The target is pyridoxamine 5'-phosphate oxidase from Actinomycetota.

Target sequence: MEIDEARMEVLSEQECLKLLGSVAVGRVVYTVRALPAVQPVNFVVDSGGVVFRTGEGTKFALAVRGAIVAFEADEFDLENRTGWDVTVTGHAREIHDPQEVARLRRVLRPWAPGVKEHFIRIAPEIVTGRRLVRPAVEAPAEER

Starting minibinder sequence: DYVDFDVEIKDKEDGKTYDARFRVHKDGSAELVSFSGELDEKIKLYLFVIKVKVAFYYFFLYNN

Predicted starting complex, target first:
């Protein structure tokens, strides 16, 4: 009987962005009154950054516009103990270019009509990720 | 009684690379042991996310 042990691989930015393109939902982590808050969002990767939509005037929309945020997405298979996660951290700024807004509206469909018309981009200032893989022989004690 | 996790961080805004070390204890708690730079708003938010992730990795790797 063969014993498989999981280990972590550090992902390149290119691999991180490719993995982000394989899922549709992630989580924006932001700060409000010095406390962390988390908002699930539909998103796309565009020009290496993360784009999501917000409504007008919500606490979330007001807190993230012009702010530093983190974004996280992952996919794990608990049965096989494999998976990956990616974190993107940077400044979140609204996209105002009408051509870009029109293009992004076509690829990032609203889940509810007319509610979320602002497009926010997280600049890819820090992009890191890990993959949980099956090592051939070694037990992981440290990541390197 | 604990496992350390090392994380390398490149921030494209300032062009600098930073190193962080997290310590995860057997009770599942995680703490930042060292960081090679200044703890500004962006770094604090990033490290908060990573602290949660390293505690989760410890559960996956060692809690069989």
């Amino acid at each position: 009987m063969e014993i498989d042990e999981a280990r972590m691989e550090v992902l390149s930015e290119q691999e991180c962005l490719k993995l982000l393109g394989s899922v549709a939902v992630g989580r924006v982590v932001y700060t409000v009154r010095a406390l962390p808050a988390v908002q699930p969002v539909n998103f796309v990767v565009d020009s290496g950054g993360v784009v999501f939509r917000t409504g007008e005037g919500t606490k979330f929309a007001l807190a993230v516009r012009g702010a530093i945020v983190a974004f996280e997405a992952d996919e794990f298979d608990l049965e096989n103990r494999t998976g990956w996660d990616v974190t993107v951290t940077g400044h979140a700024r609204e996209i105002h270019d009408p051509q870009e807004v029109a293009r992004l509206r076509r690829v990032l469909r609203p889940w509810a009509p007319g509610v979320k018309e602002h497009f926010i981009r997280i600049a890819p200032e820090i992009v890191t990720g890990r993959r949980l893989v099956r090592p051939a022989v070694e037990a992981p004690a440290e990541e390197r | 009684d604990y496992v350390d996790f090392d994380v390398e961080i490149k921030d494209k805004e300032d062009g600098k690379t930073y190193d962080a070390r997290f310590r995860v204890h057997k009770d599942g708690s995680a703490e930042l042991v060292s960081f090679s730079g200044e703890l500004d708003e962006k770094i604090k938010l990033y490290l908060f996310v990573i602290k949660v992730k390293v505690a989760f990795y410890y559960f996956f790797l060692y809690n069989n």

All structures and binding effects described here are computed and would need to be confirmed by experiment.

The first variant is E41I+Y57N. In the binder's helix, Glu41 rests against target Ile68, while Tyr57 contacts target Met8 and hydrogen-bonds to target Asp85. The pair is predicted to be strongly deleterious, and the starting design remains the template. No reliable binding mode emerges. Asparagine may be too short to replace the tyrosine, although the two effects cannot be separated.

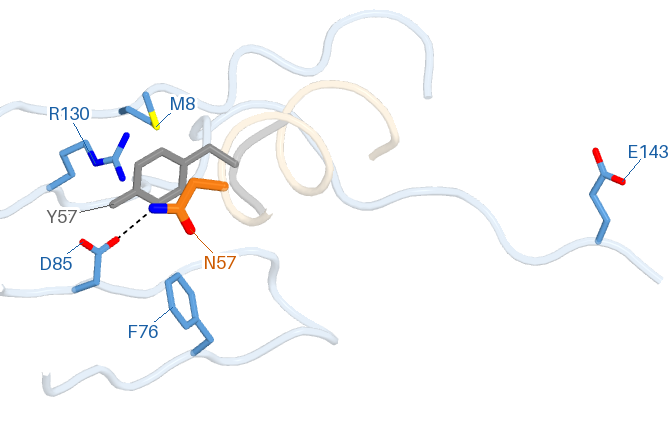
Y57N is shown with the old side chain in gray, the new one in orange, and target residues including Met8, Asp85 and Arg130 in blue. Here and below, any dashes link polar atoms that lie close in one sampled model; the text counts only contacts that most of the models share.

K12V+E13H alters a binder loop. Lys12 forms a salt bridge with target Glu13 and hydrogen-bonds to the backbone of target Pro124 and Glu125, while the binder's own Glu13 lies close to the like-charged Glu125. This variant is predicted to be deleterious. Its placement is uncertain, but losing the lysine's charge may outweigh any relief of repulsion.

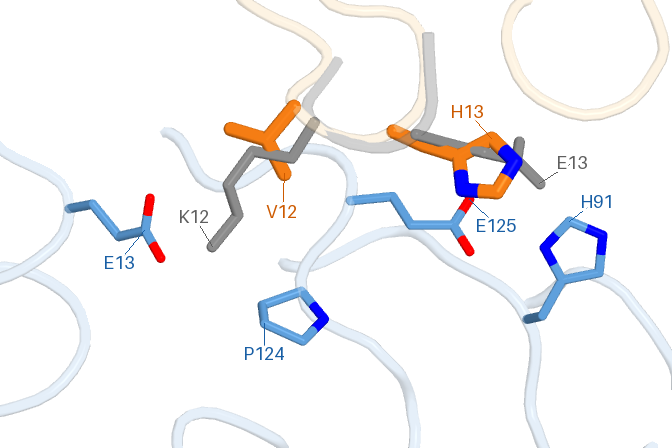
K12V+E13H is shown with target Glu13, His91, Pro124 and Glu125.

In K53E+Y57F, the Tyr57 mutation accompanies replacement of Lys53, which forms salt bridges with target Glu72 and Asp74 and contacts Asp85. The predicted effect is strongly deleterious, with no dependable model of the complex. Glutamate would bring negative charge to an acidic patch, and phenylalanine lacks the hydroxyl for bonding to Asp85. Either could contribute.

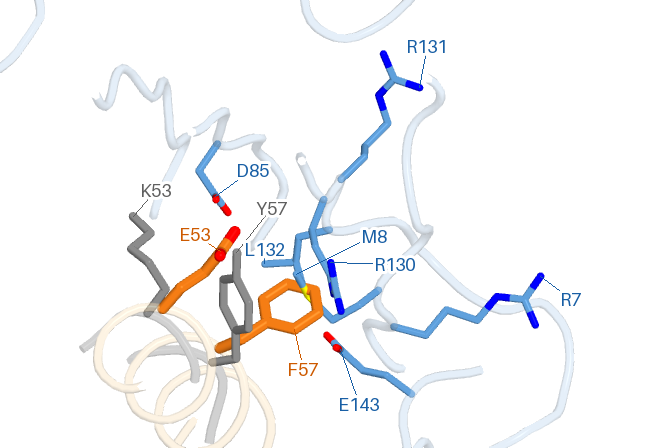
K53E+Y57F is overlaid on the template's pose near target Met8, Asp85 and Arg130.

K10P+Y46L replaces Lys10, which only grazes target Glu125 and Ile126, and Tyr46, which lies across target Thr87, Thr89, Ile126 and Thr128 and hydrogen-bonds to Thr128. Together the mutations are predicted to be strongly deleterious. The binder cannot be placed reliably. Proline may distort its strand, and leucine offers neither the ring nor the hydroxyl of tyrosine.

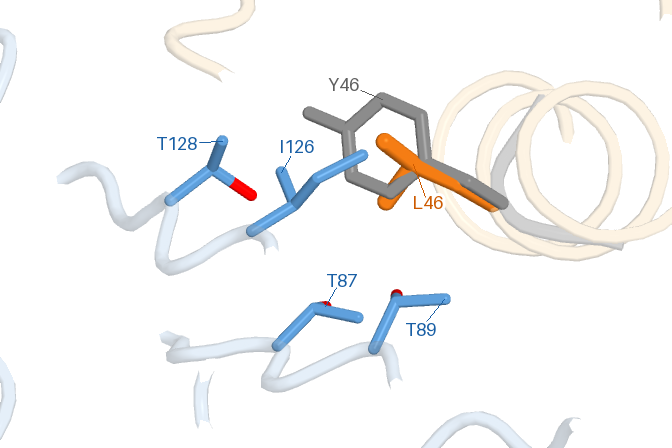
Y46L is shown with target Thr87, Thr89, Ile126 and Thr128.

Y46L+K53R removes the same tyrosine and changes the lysine paired with target Glu72 and Asp74. This combination is also predicted to be strongly deleterious, and its binding mode is unresolved. Because arginine preserves the positive charge, suspicion falls on the recurring Y46L, though it is not tested alone.

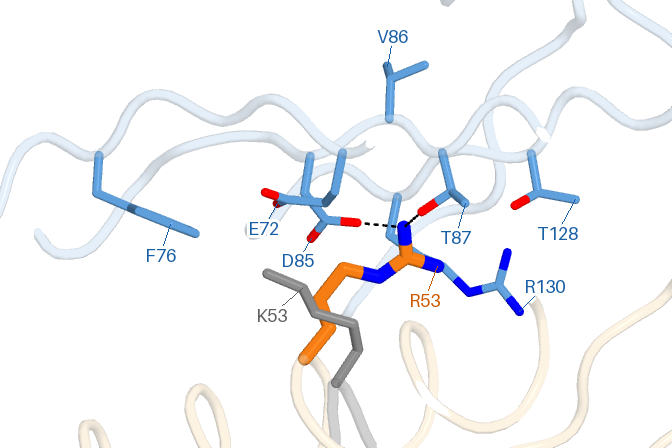
K53R is shown with target Glu72, Phe76, Asp85 and Arg130.

L45I changes a helix residue that contacts target Val29, Ile68, Val69 and Ala70. The mutation is predicted to be beneficial and enters the template. Ile45 keeps Val29 and Val69 and trades Ile68 and Ala70 for Tyr30. Farther along the helix, binder Phe60 gains target Thr82, and binder Leu61 gains target Arg7 and Met8. The differently branched side chain may seat the helix a little differently on this hydrophobic patch.

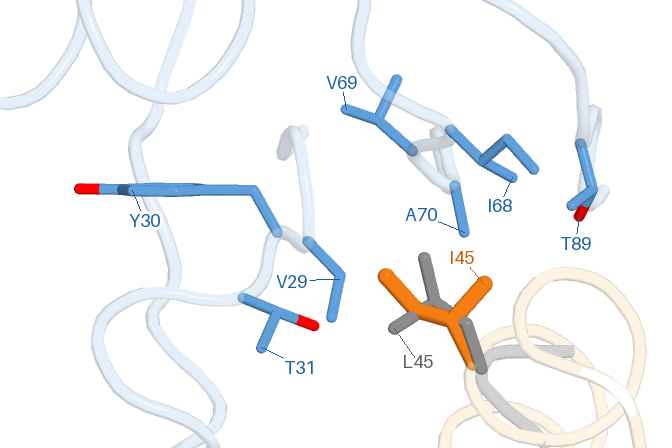
L45I is shown with target Val29, Tyr30, Ile68, Val69 and Ala70.

I43M+F60I replaces Ile43, which scarcely reaches target Ile126, and Phe60, which contacts target Phe76, Leu78, Arg81, Thr82 and Leu132 and makes a backbone hydrogen bond to Arg81. The pair is predicted to be beneficial, and both mutations are carried forward. Met43 now lies against Ile126, plausibly through its longer reach. Ile60 retains the hydrophobic neighbors but loses Thr82 and the hydrogen bond. Binder Val49 also loses target Thr87, and Leu61 loses Met8, so the contacts only partly explain the gain.

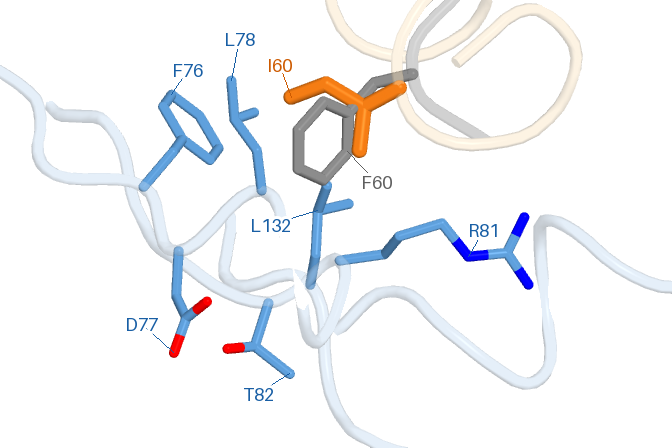
F60I is shown with target Phe76, Leu78, Arg81, Thr82 and Leu132.

V52I+K53M enlarges Val52, which has no persistent target contact, and removes the charge that pairs Lys53 with target Glu72 and Asp74. A strongly deleterious effect is predicted. With no trustworthy bound structure, it is unclear whether the added bulk, the new methionine or their combination is responsible.

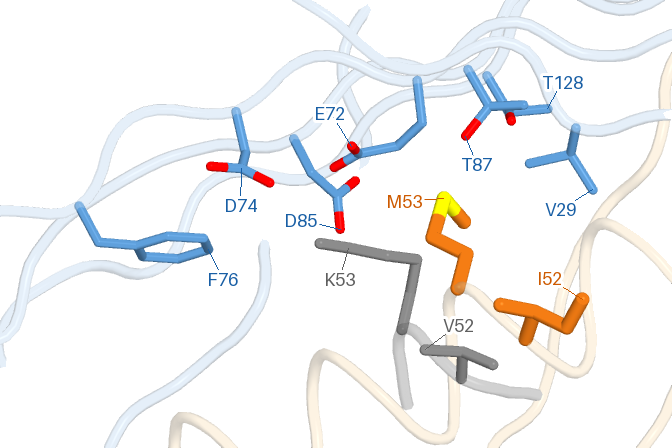
V52I+K53M is shown with target Val29, Glu72, Asp74 and Asp85.

I45L restores leucine where Ile45 contacts target Val29, Tyr30 and Val69. The reversion is predicted to be neutral, and the template keeps isoleucine. Leu45 holds the same partners and adds Ile68. Either side chain appears to suit the patch in this background, so the earlier advantage of isoleucine may depend on context.

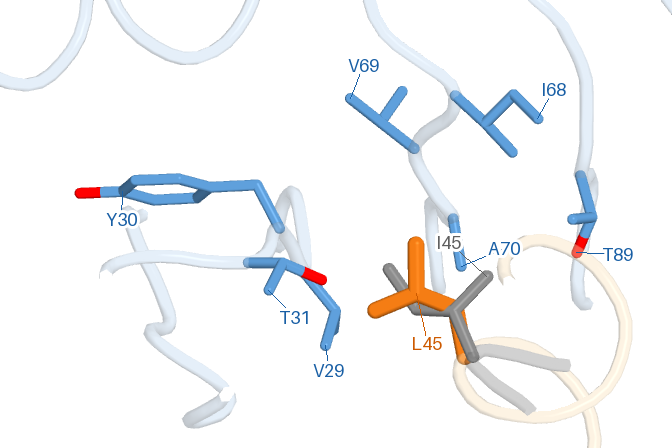
I45L is shown with target Val29, Tyr30, Ile68 and Val69.

D11Y+E13H replaces binder Asp11 and Glu13, both near the acidic target Glu125, with Asp11 also touching target Ile126. The variant is predicted to be strongly deleterious and yields no reliable complex. Removing apparent repulsion is evidently not enough, perhaps because these residues help shape the binder's strand and loop.

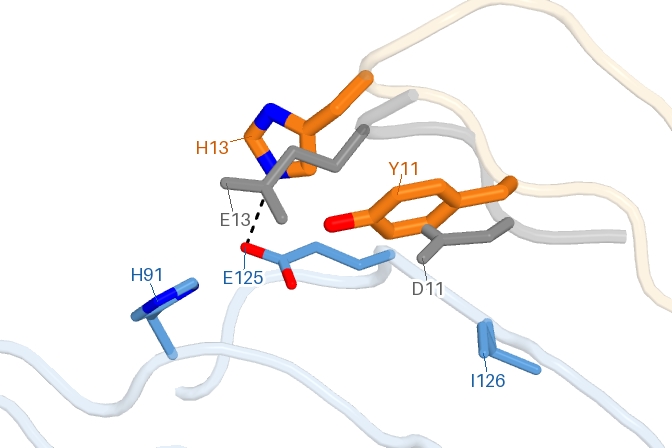
D11Y+E13H is shown with target His91, Glu125 and Ile126.

K53Y+Y57A changes the lysine facing target Glu72, Asp74 and Asp85, along with the tyrosine that now contacts target Met8, Asp85 and Arg130. The prediction is strongly deleterious, and the binder's position is again uncertain. Alanine would leave the space of the Tyr57 ring empty, and a new ring one helical turn away probably cannot compensate.

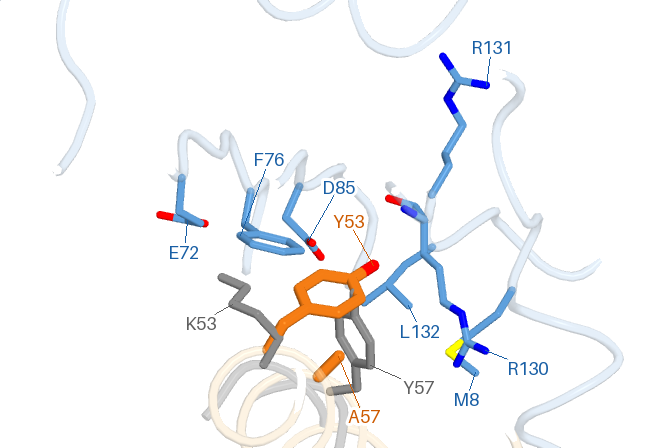
K53Y+Y57A is overlaid on the template's pose near target Met8, Glu72, Asp85 and Arg130.

I50Q+K53M replaces Ile50, in marginal contact with target Thr87 and Thr128, and the salt-bridging Lys53. This pair is predicted to be beneficial and becomes part of the template. Gln50 hydrogen-bonds to target Thr87 and Arg130, while Met53 gives up the salt bridges, keeps target Glu72 and Asp85, and reaches Phe76. Binder Tyr57 gains Phe76 and a hydrogen bond to the Asp85 backbone, and Val49 regains Thr87, although binder Asp6 loses its backbone bond to Arg130. The salt bridges thus appear dispensable. The earlier result with K53M may reflect harm from V52I or a need for Gln50.

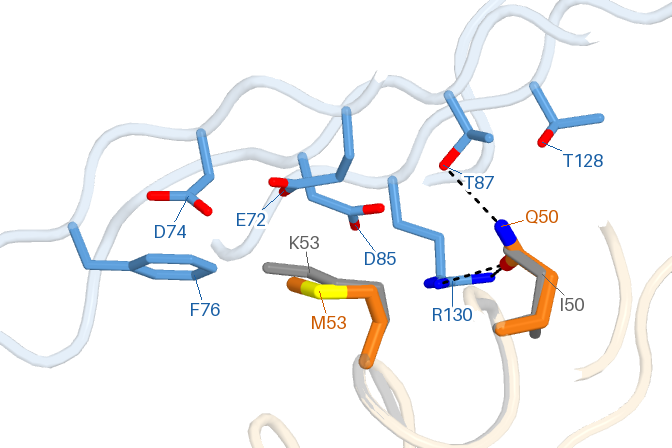
I50Q+K53M is shown with target Glu72, Phe76, Asp85, Thr87 and Arg130.

Y46M+Y62A replaces the tyrosine hydrogen-bonded to target Thr128 and a peripheral tyrosine that just brushes target Asp4. The two are predicted to be strongly deleterious. Met46 retains target Thr89 and Ile126 but loses Thr87 and Thr128, and Ala62 only skims target Met1. Binder Tyr57 also loses its bond to the Asp85 backbone. Position 46 is the likelier cause, in keeping with both Y46L variants.

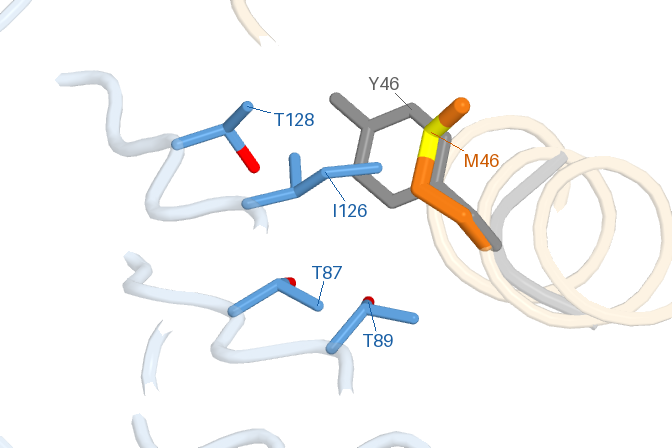
Y46M is shown with target Thr87, Thr89, Ile126 and Thr128.

E13W+M53K changes the binder glutamate beside target Glu125 and the methionine touching target Glu72, Phe76 and Asp85. The variant is predicted to be deleterious. Trp13 contacts target His91 and Glu125, binder Tyr62 engages the target's N-terminus, and Lys53 recovers its salt bridges. However, position 53 loses Phe76, Val49 loses Thr87, Leu61 loses Arg7, and Tyr57 loses its bond to the Asp85 backbone. Looser seating of the helix may outweigh the new contacts.

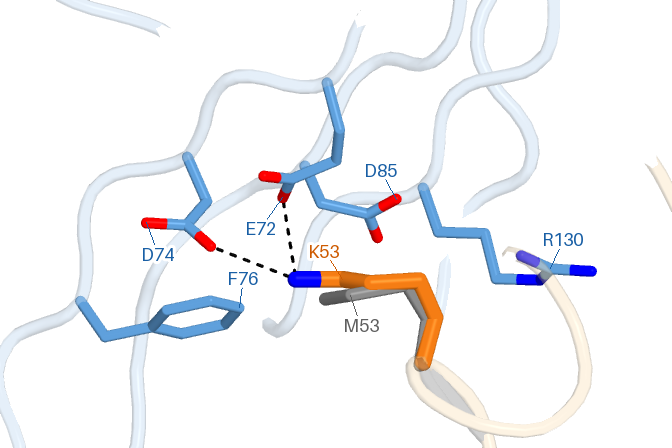
M53K is shown with target Glu72, Asp74, Phe76 and Asp85.

M53K+N64E combines the same reversion with a change at the binder's terminal Asn64, which hardly meets target Arg81. Here too, the predicted effect is deleterious. Glu64 makes only slight contact with target Arg144, and Tyr62 gains target Ile3. Lys53 again exchanges Phe76 for salt bridges, and Val49 again loses Thr87. The repeated pattern suggests that methionine fits better in this template, possibly because burying a lysine costs more than its ion pairs return.

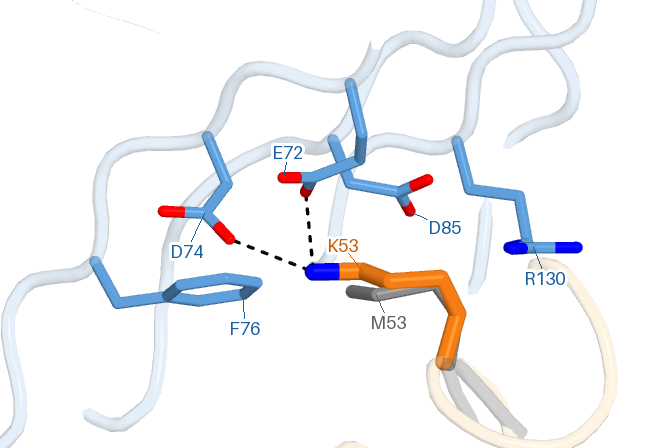
M53K is shown near target Glu72, Asp74, Phe76 and Arg130.

D11I+I60M replaces Asp11, beside target Glu125 and Ile126, and Ile60, which sits among target Phe76, Leu78, Arg81 and Leu132. This pair is predicted to be strongly deleterious. Ile11 makes little contact with the target, and neighboring Lys12 loses its bond to the Pro124 backbone and its packing against Glu125. Met60 gains a backbone hydrogen bond to Arg81 but loses Phe76 and Leu132, while Leu61 loses Arg7. Both ends of the interface appear to loosen, so neither mutation can be singled out.

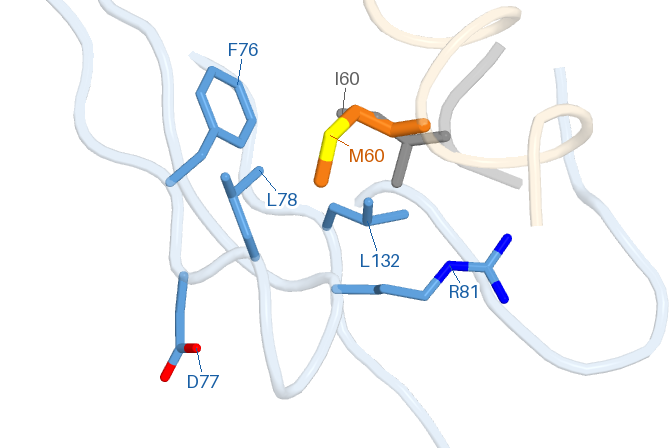
I60M is shown with target Phe76, Leu78, Arg81 and Leu132.

The best design carries I43M+L45I+I50Q+K53M+F60I. It is predicted to be a large improvement on the starting design, with a confidently modelled interface.

Final sequence: DYVDFDVEIKDKEDGKTYDARFRVHKDGSAELVSFSGELDEKMKIYLFVQKVMVAFYYFILYNN

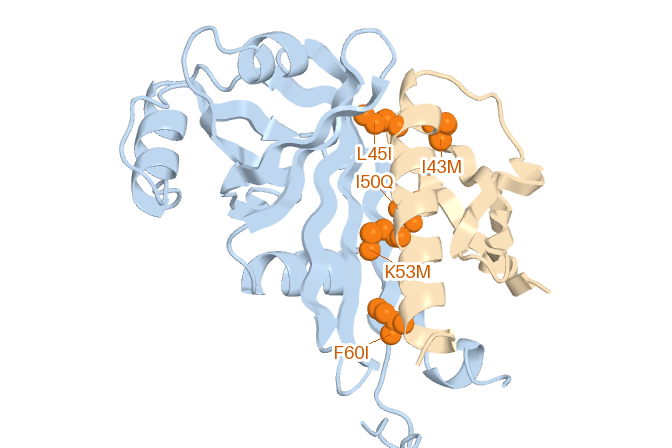
The final complex shows the target in pale blue, the binder in pale orange, and the side chains that differ from the start as orange spheres.

The predictions favor a binder helix that lies across the target's strands, with tyrosines at positions 46 and 57. These combine ring packing with hydrogen bonds to target Thr128 and Asp85, respectively. Hydrophobic side chains suit the surrounding sites: Met43 against target Ile126, isoleucine or leucine at 45 against Val29 and Val69, and Ile60 among Phe76, Leu78 and Leu132. Near the middle of the helix, the favored pairing is a polar Gln50 that bonds to target Thr87 and Arg130 with an uncharged Met53 that reaches Phe76, despite the acidic residues nearby. In the binder loop, Lys12 is best retained for its links to target Glu13, Pro124 and Glu125.

The predictions disfavor replacing either of those tyrosines, restoring lysine at 53 alongside Gln50, and exchanging binder Asp11 or Glu13 for larger or more hydrophobic residues merely to remove like charges. Enlarging Val52 and placing proline in the binder strand are also suspect. Because these changes are all tested in pairs, the evidence is strongest where the same position gives a consistent result with different partners.